An antibody on the arginine-rich face of arsenate reductase

The most distinctive residue of this site is an arginine on an exposed helix of the target, with a second arginine one turn further along and a valine beside it. A binder here has to satisfy positive charge and cover a greasy patch at the same time. The target is arsenate reductase (glutaredoxin), from a family of enzymes that reduce arsenate to arsenite. The binder is an antibody Fv, whose heavy and light chains are marked H: and L:, each numbered sequentially from its first residue. No laboratory measurements inform this account: the structures, and every statement about binding, come from computation.

Target sequence: MTESTESETLRIAFVCVQNAGRSQMVYSFAQREVEQRGLEDATELITGGTRPADHVHDEVVRAMRVVGIDLSGRTPREITFEETQESDYVITMGCSADDVCPAGWAGESRDWNLNDPDGKSAAEVGRIRDEVERRVTDLFDEVEPQL

Starting design: VH: QVQLQQSGAELVKPGASVKLSCKASGYDFDKTILYWVKQRPGQGLEWIGEIIPNPGEKNFNEKFKSKATLTVDKSSSTAYMQLSSLTSEDSAVYYCTREDYFDYWGQGTLVTVSA VL: DIQMTQSPASLSVSVGETVTITCRASENIGSSLAWYQQKQGKSPQLLVYAASNLADGVPSRFSGSGSGTQYSLKINSLQSEDFGSYYCQHSGVYYLTFGGGTKLEIK

Folding the sequences together gives this model.
Amino acid sequence: MTESTESETLRIAFVCVQNAGRSQMVYSFAQREVEQRGLEDATELITGGTRPADHVHDEVVRAMRVVGIDLSGRTPREITFEETQESDYVITMGCSADDVCPAGWAGESRDWNLNDPDGKSAAEVGRIRDEVERRVTDLFDEVEPQL
Amino acid sequence: QVQLQQSGAELVKPGASVKLSCKASGYDFDKTILYWVKQRPGQGLEWIGEIIPNPGEKNFNEKFKSKATLTVDKSSSTAYMQLSSLTSEDSAVYYCTREDYFDYWGQGTLVTVSA
Amino acid sequence: DIQMTQSPASLSVSVGETVTITCRASENIGSSLAWYQQKQGKSPQLLVYAASNLADGVPSRFSGSGSGTQYSLKINSLQSEDFGSYYCQHSGVYYLTFGGGTKLEIK
Repeated sequence: MTESTESETLRIAFVCVQNAGRSQMVYSFAQREVEQRGLEDATELITGGTRPADHVHDEVVRAMRVVGIDLSGRTPREITFEETQESDYVITMGCSADDVCPAGWAGESRDWNLNDPDGKSAAEVGRIRDEVERRVTDLFDEVEPQL
Repeated sequence: QVQLQQSGAELVKPGASVKLSCKASGYDFDKTILYWVKQRPGQGLEWIGEIIPNPGEKNFNEKFKSKATLTVDKSSSTAYMQLSSLTSEDSAVYYCTREDYFDYWGQGTLVTVSA
Repeated sequence: DIQMTQSPASLSVSVGETVTITCRASENIGSSLAWYQQKQGKSPQLLVYAASNLADGVPSRFSGSGSGTQYSLKINSLQSEDFGSYYCQHSGVYYLTFGGGTKLEIK
């Protein structure tokens, strides 16, 4: 009974191509939602890219400073099929779920159609950040009751 | 319309301090980084520092860290820069500007340090 | 800190000519580069952001290019209002550096 494969933790992966823009913002707001809601023991978050950049984009680091989040120490990393296979949700932004999710994987993929912040003005990156924050809030409003 | 309106010209003596203001309008002041730039007569541009009005994070060019003090009044959307222990090297036009690619600039404030 | 080396320091040209101003970064700065125009007695104005994007209202005779450590501002068919000073700038996260400037004068 208590030995079921039913997950006690909700595992969410946030994936883009470079792991230097959208997925870093999404991951950081998700971490903040987990902390603010007290969900640390109920959730596991991971982020990565299909072709990671060397660094988080400067304009993204600047935009996130405005909301009190420091991304300058983050290193973009490659997401693995193993990591996505372990996830209940894989949220993609600017990459294909087919490229990151294993065949036969039983979880749910979602595509968040977020504009790419790379090379954009501070105003445009700020708008993307604000949309990301809203979407992450909505995600945790949806999933928190299940936990 | 975005505007950055700076305080008027200052004529000051060596050793004094001066406080320059930059009043912002037409955008979300609290969520926008505000920067200060120095230009001596006939010279190029030099970044002094920046402030994020909310939560008040500051960052400085090391050259100016002991010279300049940056503050904001969020209720009036006004940024301030105080320059201390003035010398003739501080005679310049000082600009406030915003965002990461400085898309709007104040009109500049001339500071003249004269014995 | 990143050094920005801008050349030439000054340039005398005639209306209608094509001008190229260059900027070299001491290390790879990717697309984090801007160009500004400053006319005599005026505030600087943004021309190019993120190395190659024209700011709003900037005439199409201006173009920015480059990546890595080498960047250029090109002005095709120079107009009388284009004379003044030009600055490149590395827009870093915690440190910003201007190039030394290029004074563009009428010949």

The leading arginine is the target's R62, followed by R65 and V66. In the starting model, H:D100 pairs with R62, H:E50 and H:E57 pair with R65, and H:K31, H:I33 and H:I52 cover V66. The light chain reaches D58 through L:S32 and R62 and R65 through backbone hydrogen bonds, while L:Y49 and L:A50 rest on the loop at G119 to S121. This design serves as the reference to begin with.

Trial 1 makes the replacement H:E50G, in the second heavy-chain loop. The variant is predicted to bind much less strongly, and the reference stays. H:E50 formed a salt bridge with R65; with glycine, the model no longer settles on a trustworthy placement of the antibody. The likely reason is that glycine has no charge to offer an arginine.

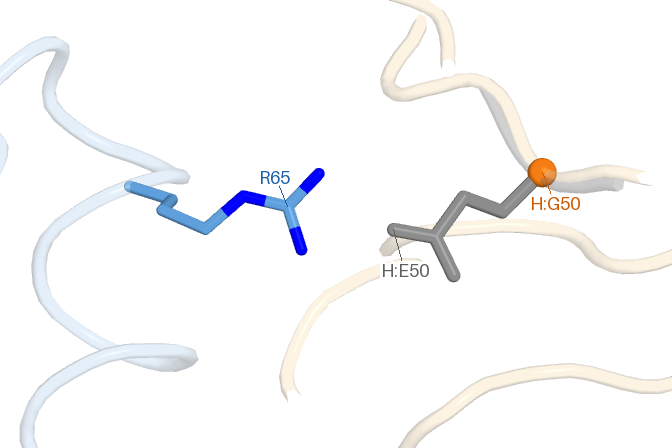
Close-up of H:E50G laid onto the earlier design's pose, with the old side chain in gray, the new one in orange and the target's R65 in blue. Here and below, any dashes link polar atoms that lie close in one sampled model; the discussion ignores those that don't recur across predictions.

Trial 2 makes the replacement H:D100V, in the third heavy-chain loop. On the target, it is a probable wash by prediction, so the reference stays. H:D100 paired with R62 and lay against A122; valine keeps contact with R62 only. Perhaps the greasier side chain repays what the lost charge costs.

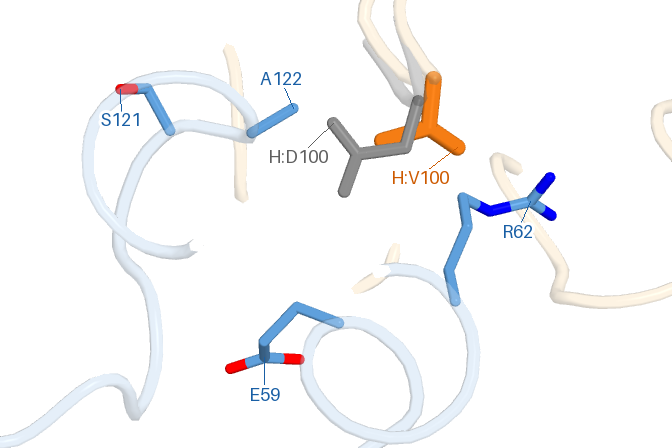
Close-up of H:D100V with the target's E59, R62, S121 and A122.

Trial 3 joins two replacements, H:Y101F/L:S32T. Against the reference, the pair likely loses on predicted binding, and neither is kept. H:Y101 grazed R62 and K120, and phenylalanine grazes K120 and S121 instead. L:S32 had a hydrogen bond to D58, which threonine reduces to a glancing touch. That lost bond may explain the drop, though the pair cannot be separated.

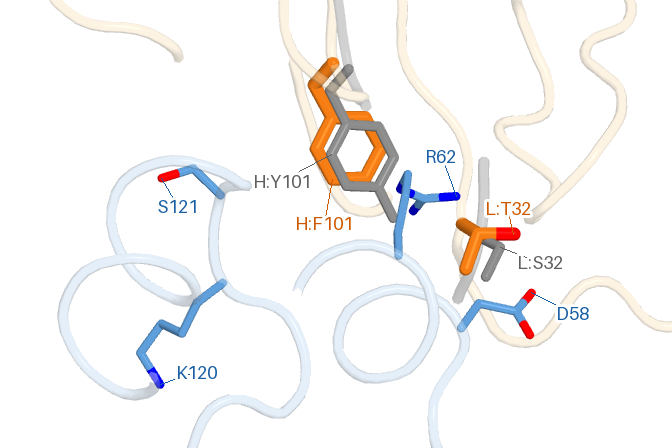
Close-up of H:Y101F/L:S32T with the target's D58, R62, K120 and S121.

Trial 4 makes the replacement L:Y49T, in the light-chain framework. Under it, the predicted affinity moves downward, and the reference stays. The tyrosine lay against S121; threonine holds on to nothing on the target, and H:I33 loses V66 while H:D100 loses A122. Threonine is probably too small to fill the tyrosine's place.

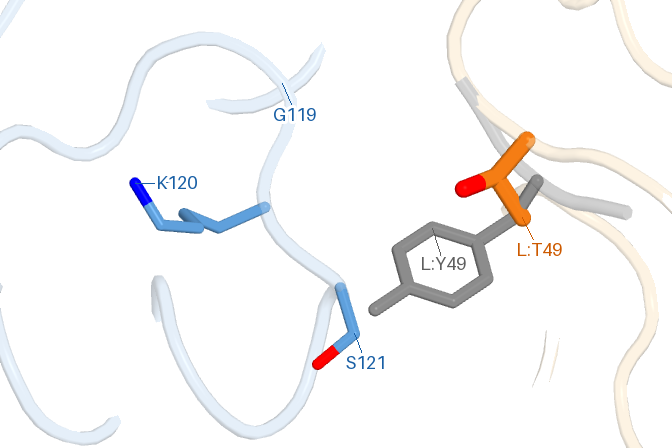
Close-up of L:Y49T with the target's G119, K120 and S121.

Trial 5 makes the replacement L:A50L, in the second light-chain loop. Predicted affinity class: compromised, and the reference stays. Leucine still rests on G119, as alanine did, but H:K31 on the other chain loses its contact with V66. The bulkier side chain may shift the antibody slightly.

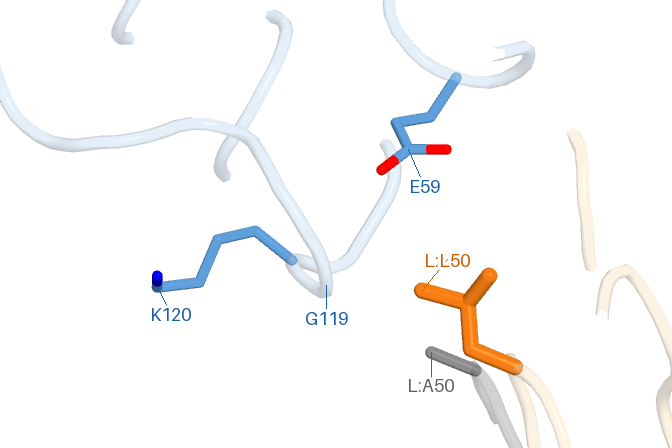
Close-up of L:A50L with the target's E59, G119 and K120.

Trial 6 joins H:K31R/H:D100F. Checked in silico, the pair looks like a binder upgrade, and both replacements carry forward into a new reference. H:K31 lay on V66; H:R31 instead forms salt bridges with D130 and E133, though it also sits near the like-charged R129. H:F100 gives up the aspartate's salt bridge with R62 but covers E59, R62 and A122, and L:Y49 now also reaches K120. New charge pairing and a larger nonpolar side chain both plausibly help, but their shares are unknown.

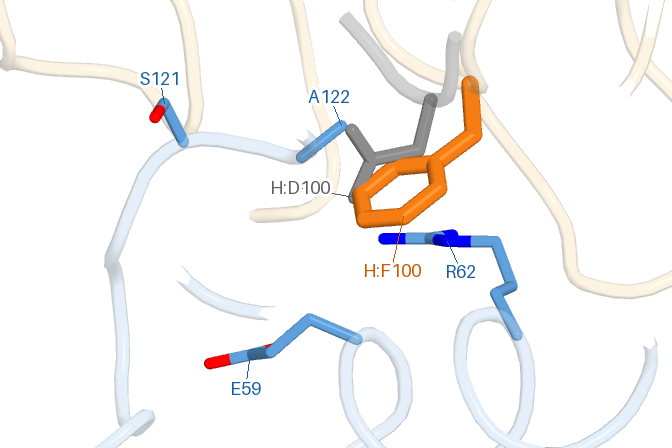
Close-up of H:D100F with the target's E59, R62, S121 and A122.

Trial 7 joins H:Y101H/L:S32R. The double variant is predicted to bind less strongly than the new reference, which stays. H:Y101 had a hydrogen bond to R62, whereas histidine rests on S121. L:R32 turns the serine's hydrogen bond to D58 into a salt bridge, yet L:A50 loses G119. The gained charge pair apparently does not cover the losses, and the two replacements cannot be judged apart.

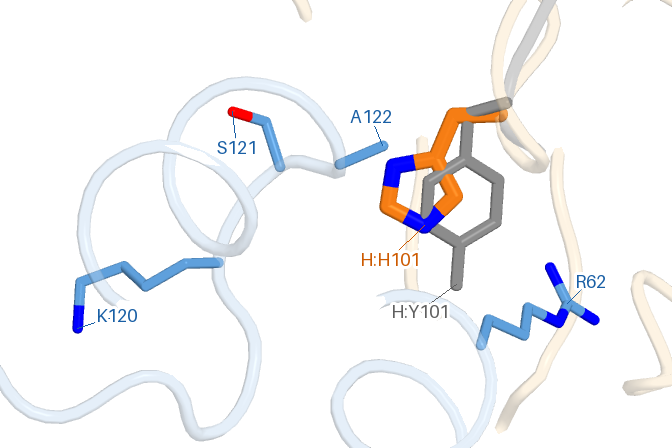
Close-up of H:Y101H with the target's R62, K120, S121 and A122.

Trial 8 joins H:I52M/H:F100L. On the target, this is a probable impairment by prediction, and a large one; the reference stays. H:I52 covered R65 and V66, and H:F100 covered E59, R62 and A122. With both replaced, the model finds no dependable placement. Leucine lacks the flat aromatic ring, which may matter, but methionine could equally be to blame.

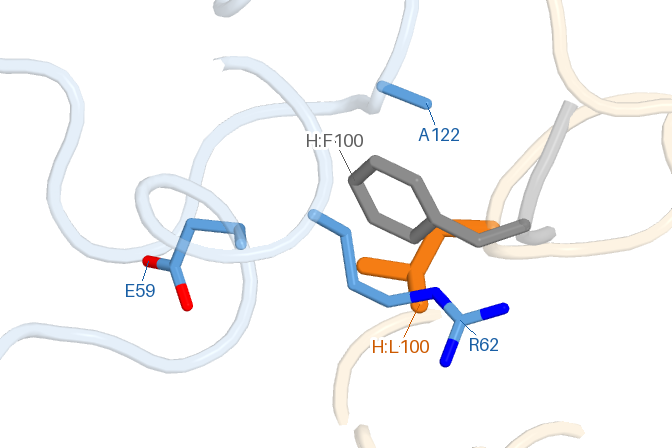
Close-up of H:F100L with the target's E59, R62 and A122.

Trial 9 makes the replacement H:R31I. Against the reference, it likely loses on predicted binding by a wide margin, and arginine stays. H:R31 paired with D130 and E133; with isoleucine, no reliable pose remains. An uncharged side chain cannot answer those two acids, which is the probable cause.

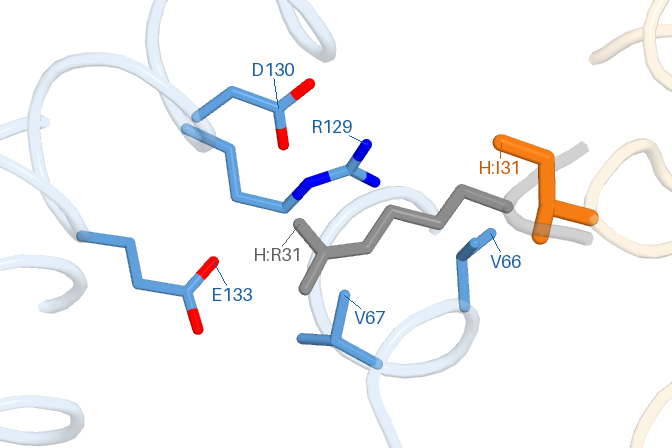
Close-up of H:R31I with the target's V66, V67, R129, D130 and E133.

Trial 10 joins H:F102D/L:S32N. Under this pair, the predicted affinity moves upward, and both replacements carry forward into a new reference. H:F102 had no lasting contact with the target, while H:D102 forms a salt bridge with R127. L:N32 only brushes D58 and E59, where serine had a hydrogen bond to D58. Elsewhere H:E50 gains a salt bridge with R62, H:I33 gains contact with R62, and the backbone of H:R31 bonds to R129; in exchange, H:F100 leaves E59 and two light-chain contacts with R62 go. The new acid facing an arginine is the likelier source of the gain, but no variant isolates it.

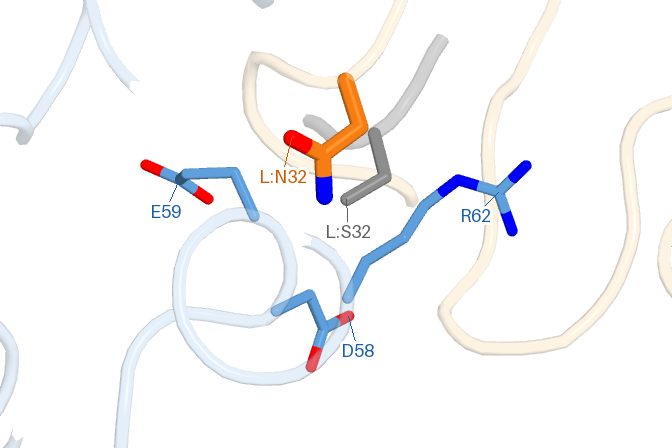
Close-up of L:S32N with the target's D58, E59 and R62.

Trial 11 makes the replacement H:F100D, restoring the starting residue at this position alone. Predicted affinity class: severely compromised, and phenylalanine stays. In the current reference, H:F100 covers R62, A63, V66, A122 and G126; aspartate merely grazes A122 and A123, and H:D102 loses its pairing with R127. A small charged group is presumably a poor filler for a mostly nonpolar patch.

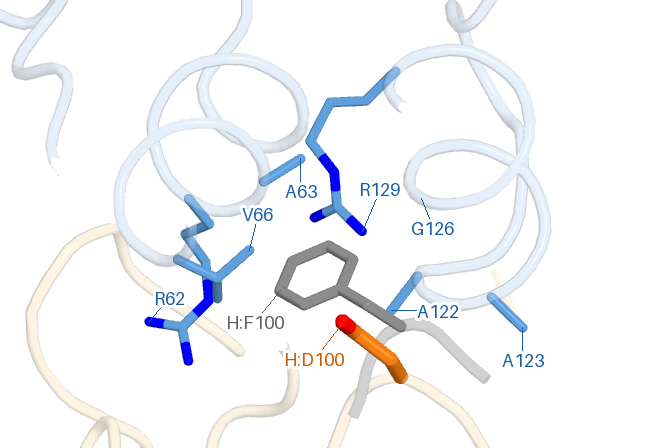
Close-up of H:F100D with the target's R62, A63, V66, A122, A123, G126 and R129.

Trial 12 joins H:D30G/L:N53Q. Checked in silico, the pair looks like a wash, and the reference stays. H:D30 brushed V66 and so does glycine; L:N53 brushed G119 and so does glutamine. With such light contacts unchanged, little difference would be expected.

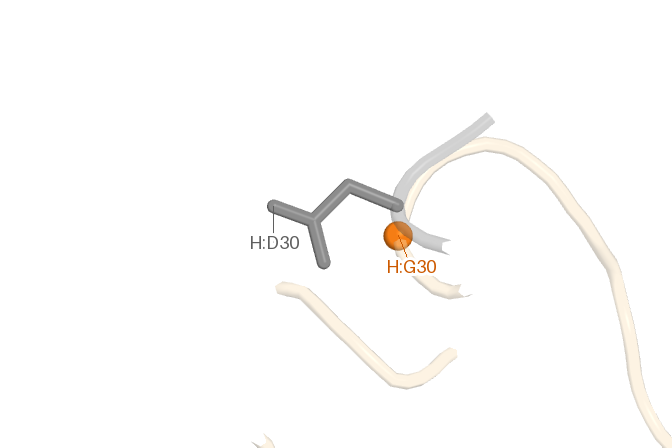
Close-up of H:D30G, with no target residue near enough to be drawn.

Trial 13 makes the replacement H:F100Y. The variant is predicted to bind less strongly, and phenylalanine stays. Tyrosine keeps only A122 from the broad set of contacts that phenylalanine made. The two differ by a single hydroxyl, so that polar group probably sits badly in the nonpolar patch.

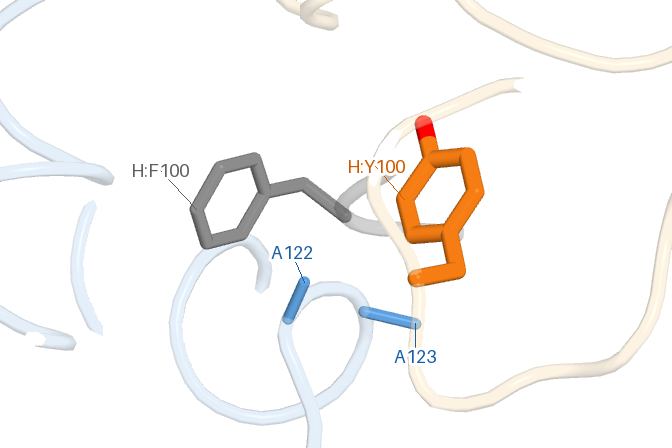
Close-up of H:F100Y, the old binder laid onto the new pose, with the target's A122 and A123.

Trial 14 joins H:E99R/H:Y101E. On the target, it is a probable impairment by prediction, again a large one, and the reference stays. H:E99 paired with R62 and lay against A122; arginine only grazes A122. H:Y101 touched A123 and D130 lightly, and glutamate touches A123 alone. L:N32 gains a hydrogen bond to D58 and the backbone of L:S91 one to R62, but H:E50 loses R62. Putting positive charge near R62 is the probable fault, though the pair remains unseparated.

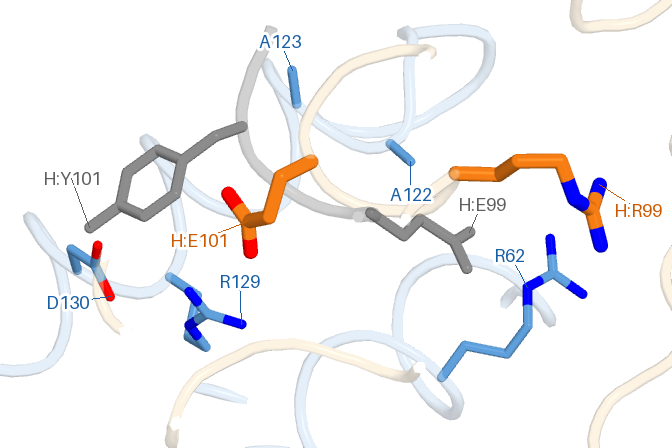
Close-up of H:E99R/H:Y101E with the target's R62, A122, A123, R129 and D130.

Trial 15 makes the replacement L:S91I, in the third light-chain loop. Against the reference, it likely wins on predicted binding, and isoleucine carries forward into a new reference. Both serine and isoleucine only brush R62. The one recorded gain is elsewhere, a hydrogen bond from L:N32 to D58, so the contacts explain the result only in part.

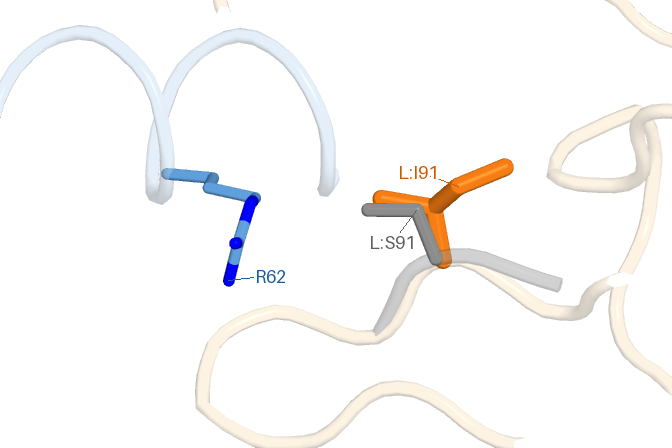
Close-up of L:S91I with the target's R62.

Trial 16 makes the replacement H:D28N. Under it, the predicted affinity does not move, and the reference stays. Neither aspartate nor asparagine holds any lasting contact with the target, which fits the flat result.

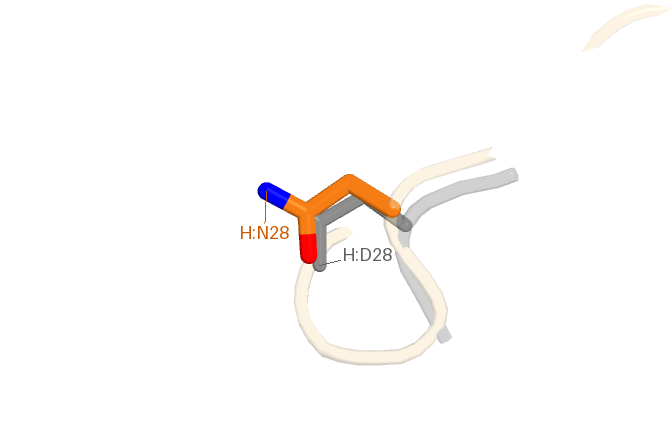
Close-up of H:D28N, with no target residue near enough to be drawn.

The best design is therefore the one from trial 15, which carries H:K31R, H:D100F, H:F102D, L:S32N and L:S91I. It is predicted to bind far better than the starting design, and its modelled interface is a confident one.

Final design: VH: QVQLQQSGAELVKPGASVKLSCKASGYDFDRTILYWVKQRPGQGLEWIGEIIPNPGEKNFNEKFKSKATLTVDKSSSTAYMQLSSLTSEDSAVYYCTREFYDDYWGQGTLVTVSA VL: DIQMTQSPASLSVSVGETVTITCRASENIGSNLAWYQQKQGKSPQLLVYAASNLADGVPSRFSGSGSGTQYSLKINSLQSEDFGSYYCQHIGVYYLTFGGGTKLEIK

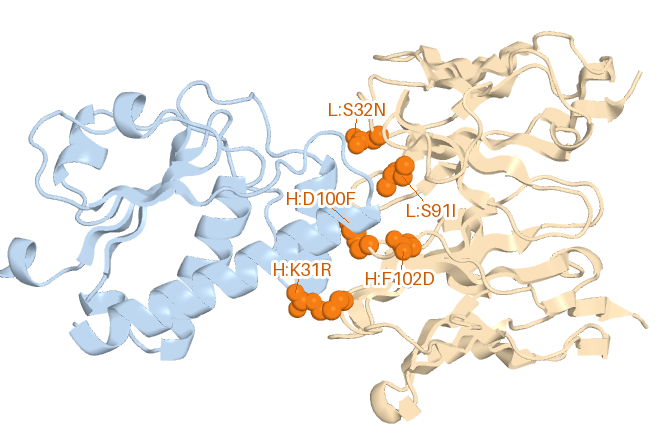
The whole final complex, with the target in pale blue, the binder in pale orange and the side chains that differ from the start as orange spheres.

What the predictions favor here is acids for the arginines, a basic residue for the acids, and one aromatic ring in the greasy patch. H:50 wants glutamate facing R62 and R65, and glycine there is costly. H:99 also seems to want its glutamate, though arginine was seen only alongside another replacement. H:102 appears to suit aspartate, opposite R127, with the same caution. H:31 wants arginine for D130 and E133, and isoleucine fails there.

H:100 wants phenylalanine against R62, A63, V66 and A122. In the improved design, both aspartate and tyrosine are predicted to be worse, so polarity is best avoided at that spot; leucine also did badly, but only together with a change at H:52. On the light chain, L:49 favors tyrosine over the smaller threonine, and L:50 favors small alanine over leucine. L:91 favors isoleucine for reasons the contacts leave partly open. L:32 sits by D58, where asparagine belongs to the best design, but every replacement there came with another. H:28 tolerates change, and H:30 and L:53 seem to as well, so they offer little leverage.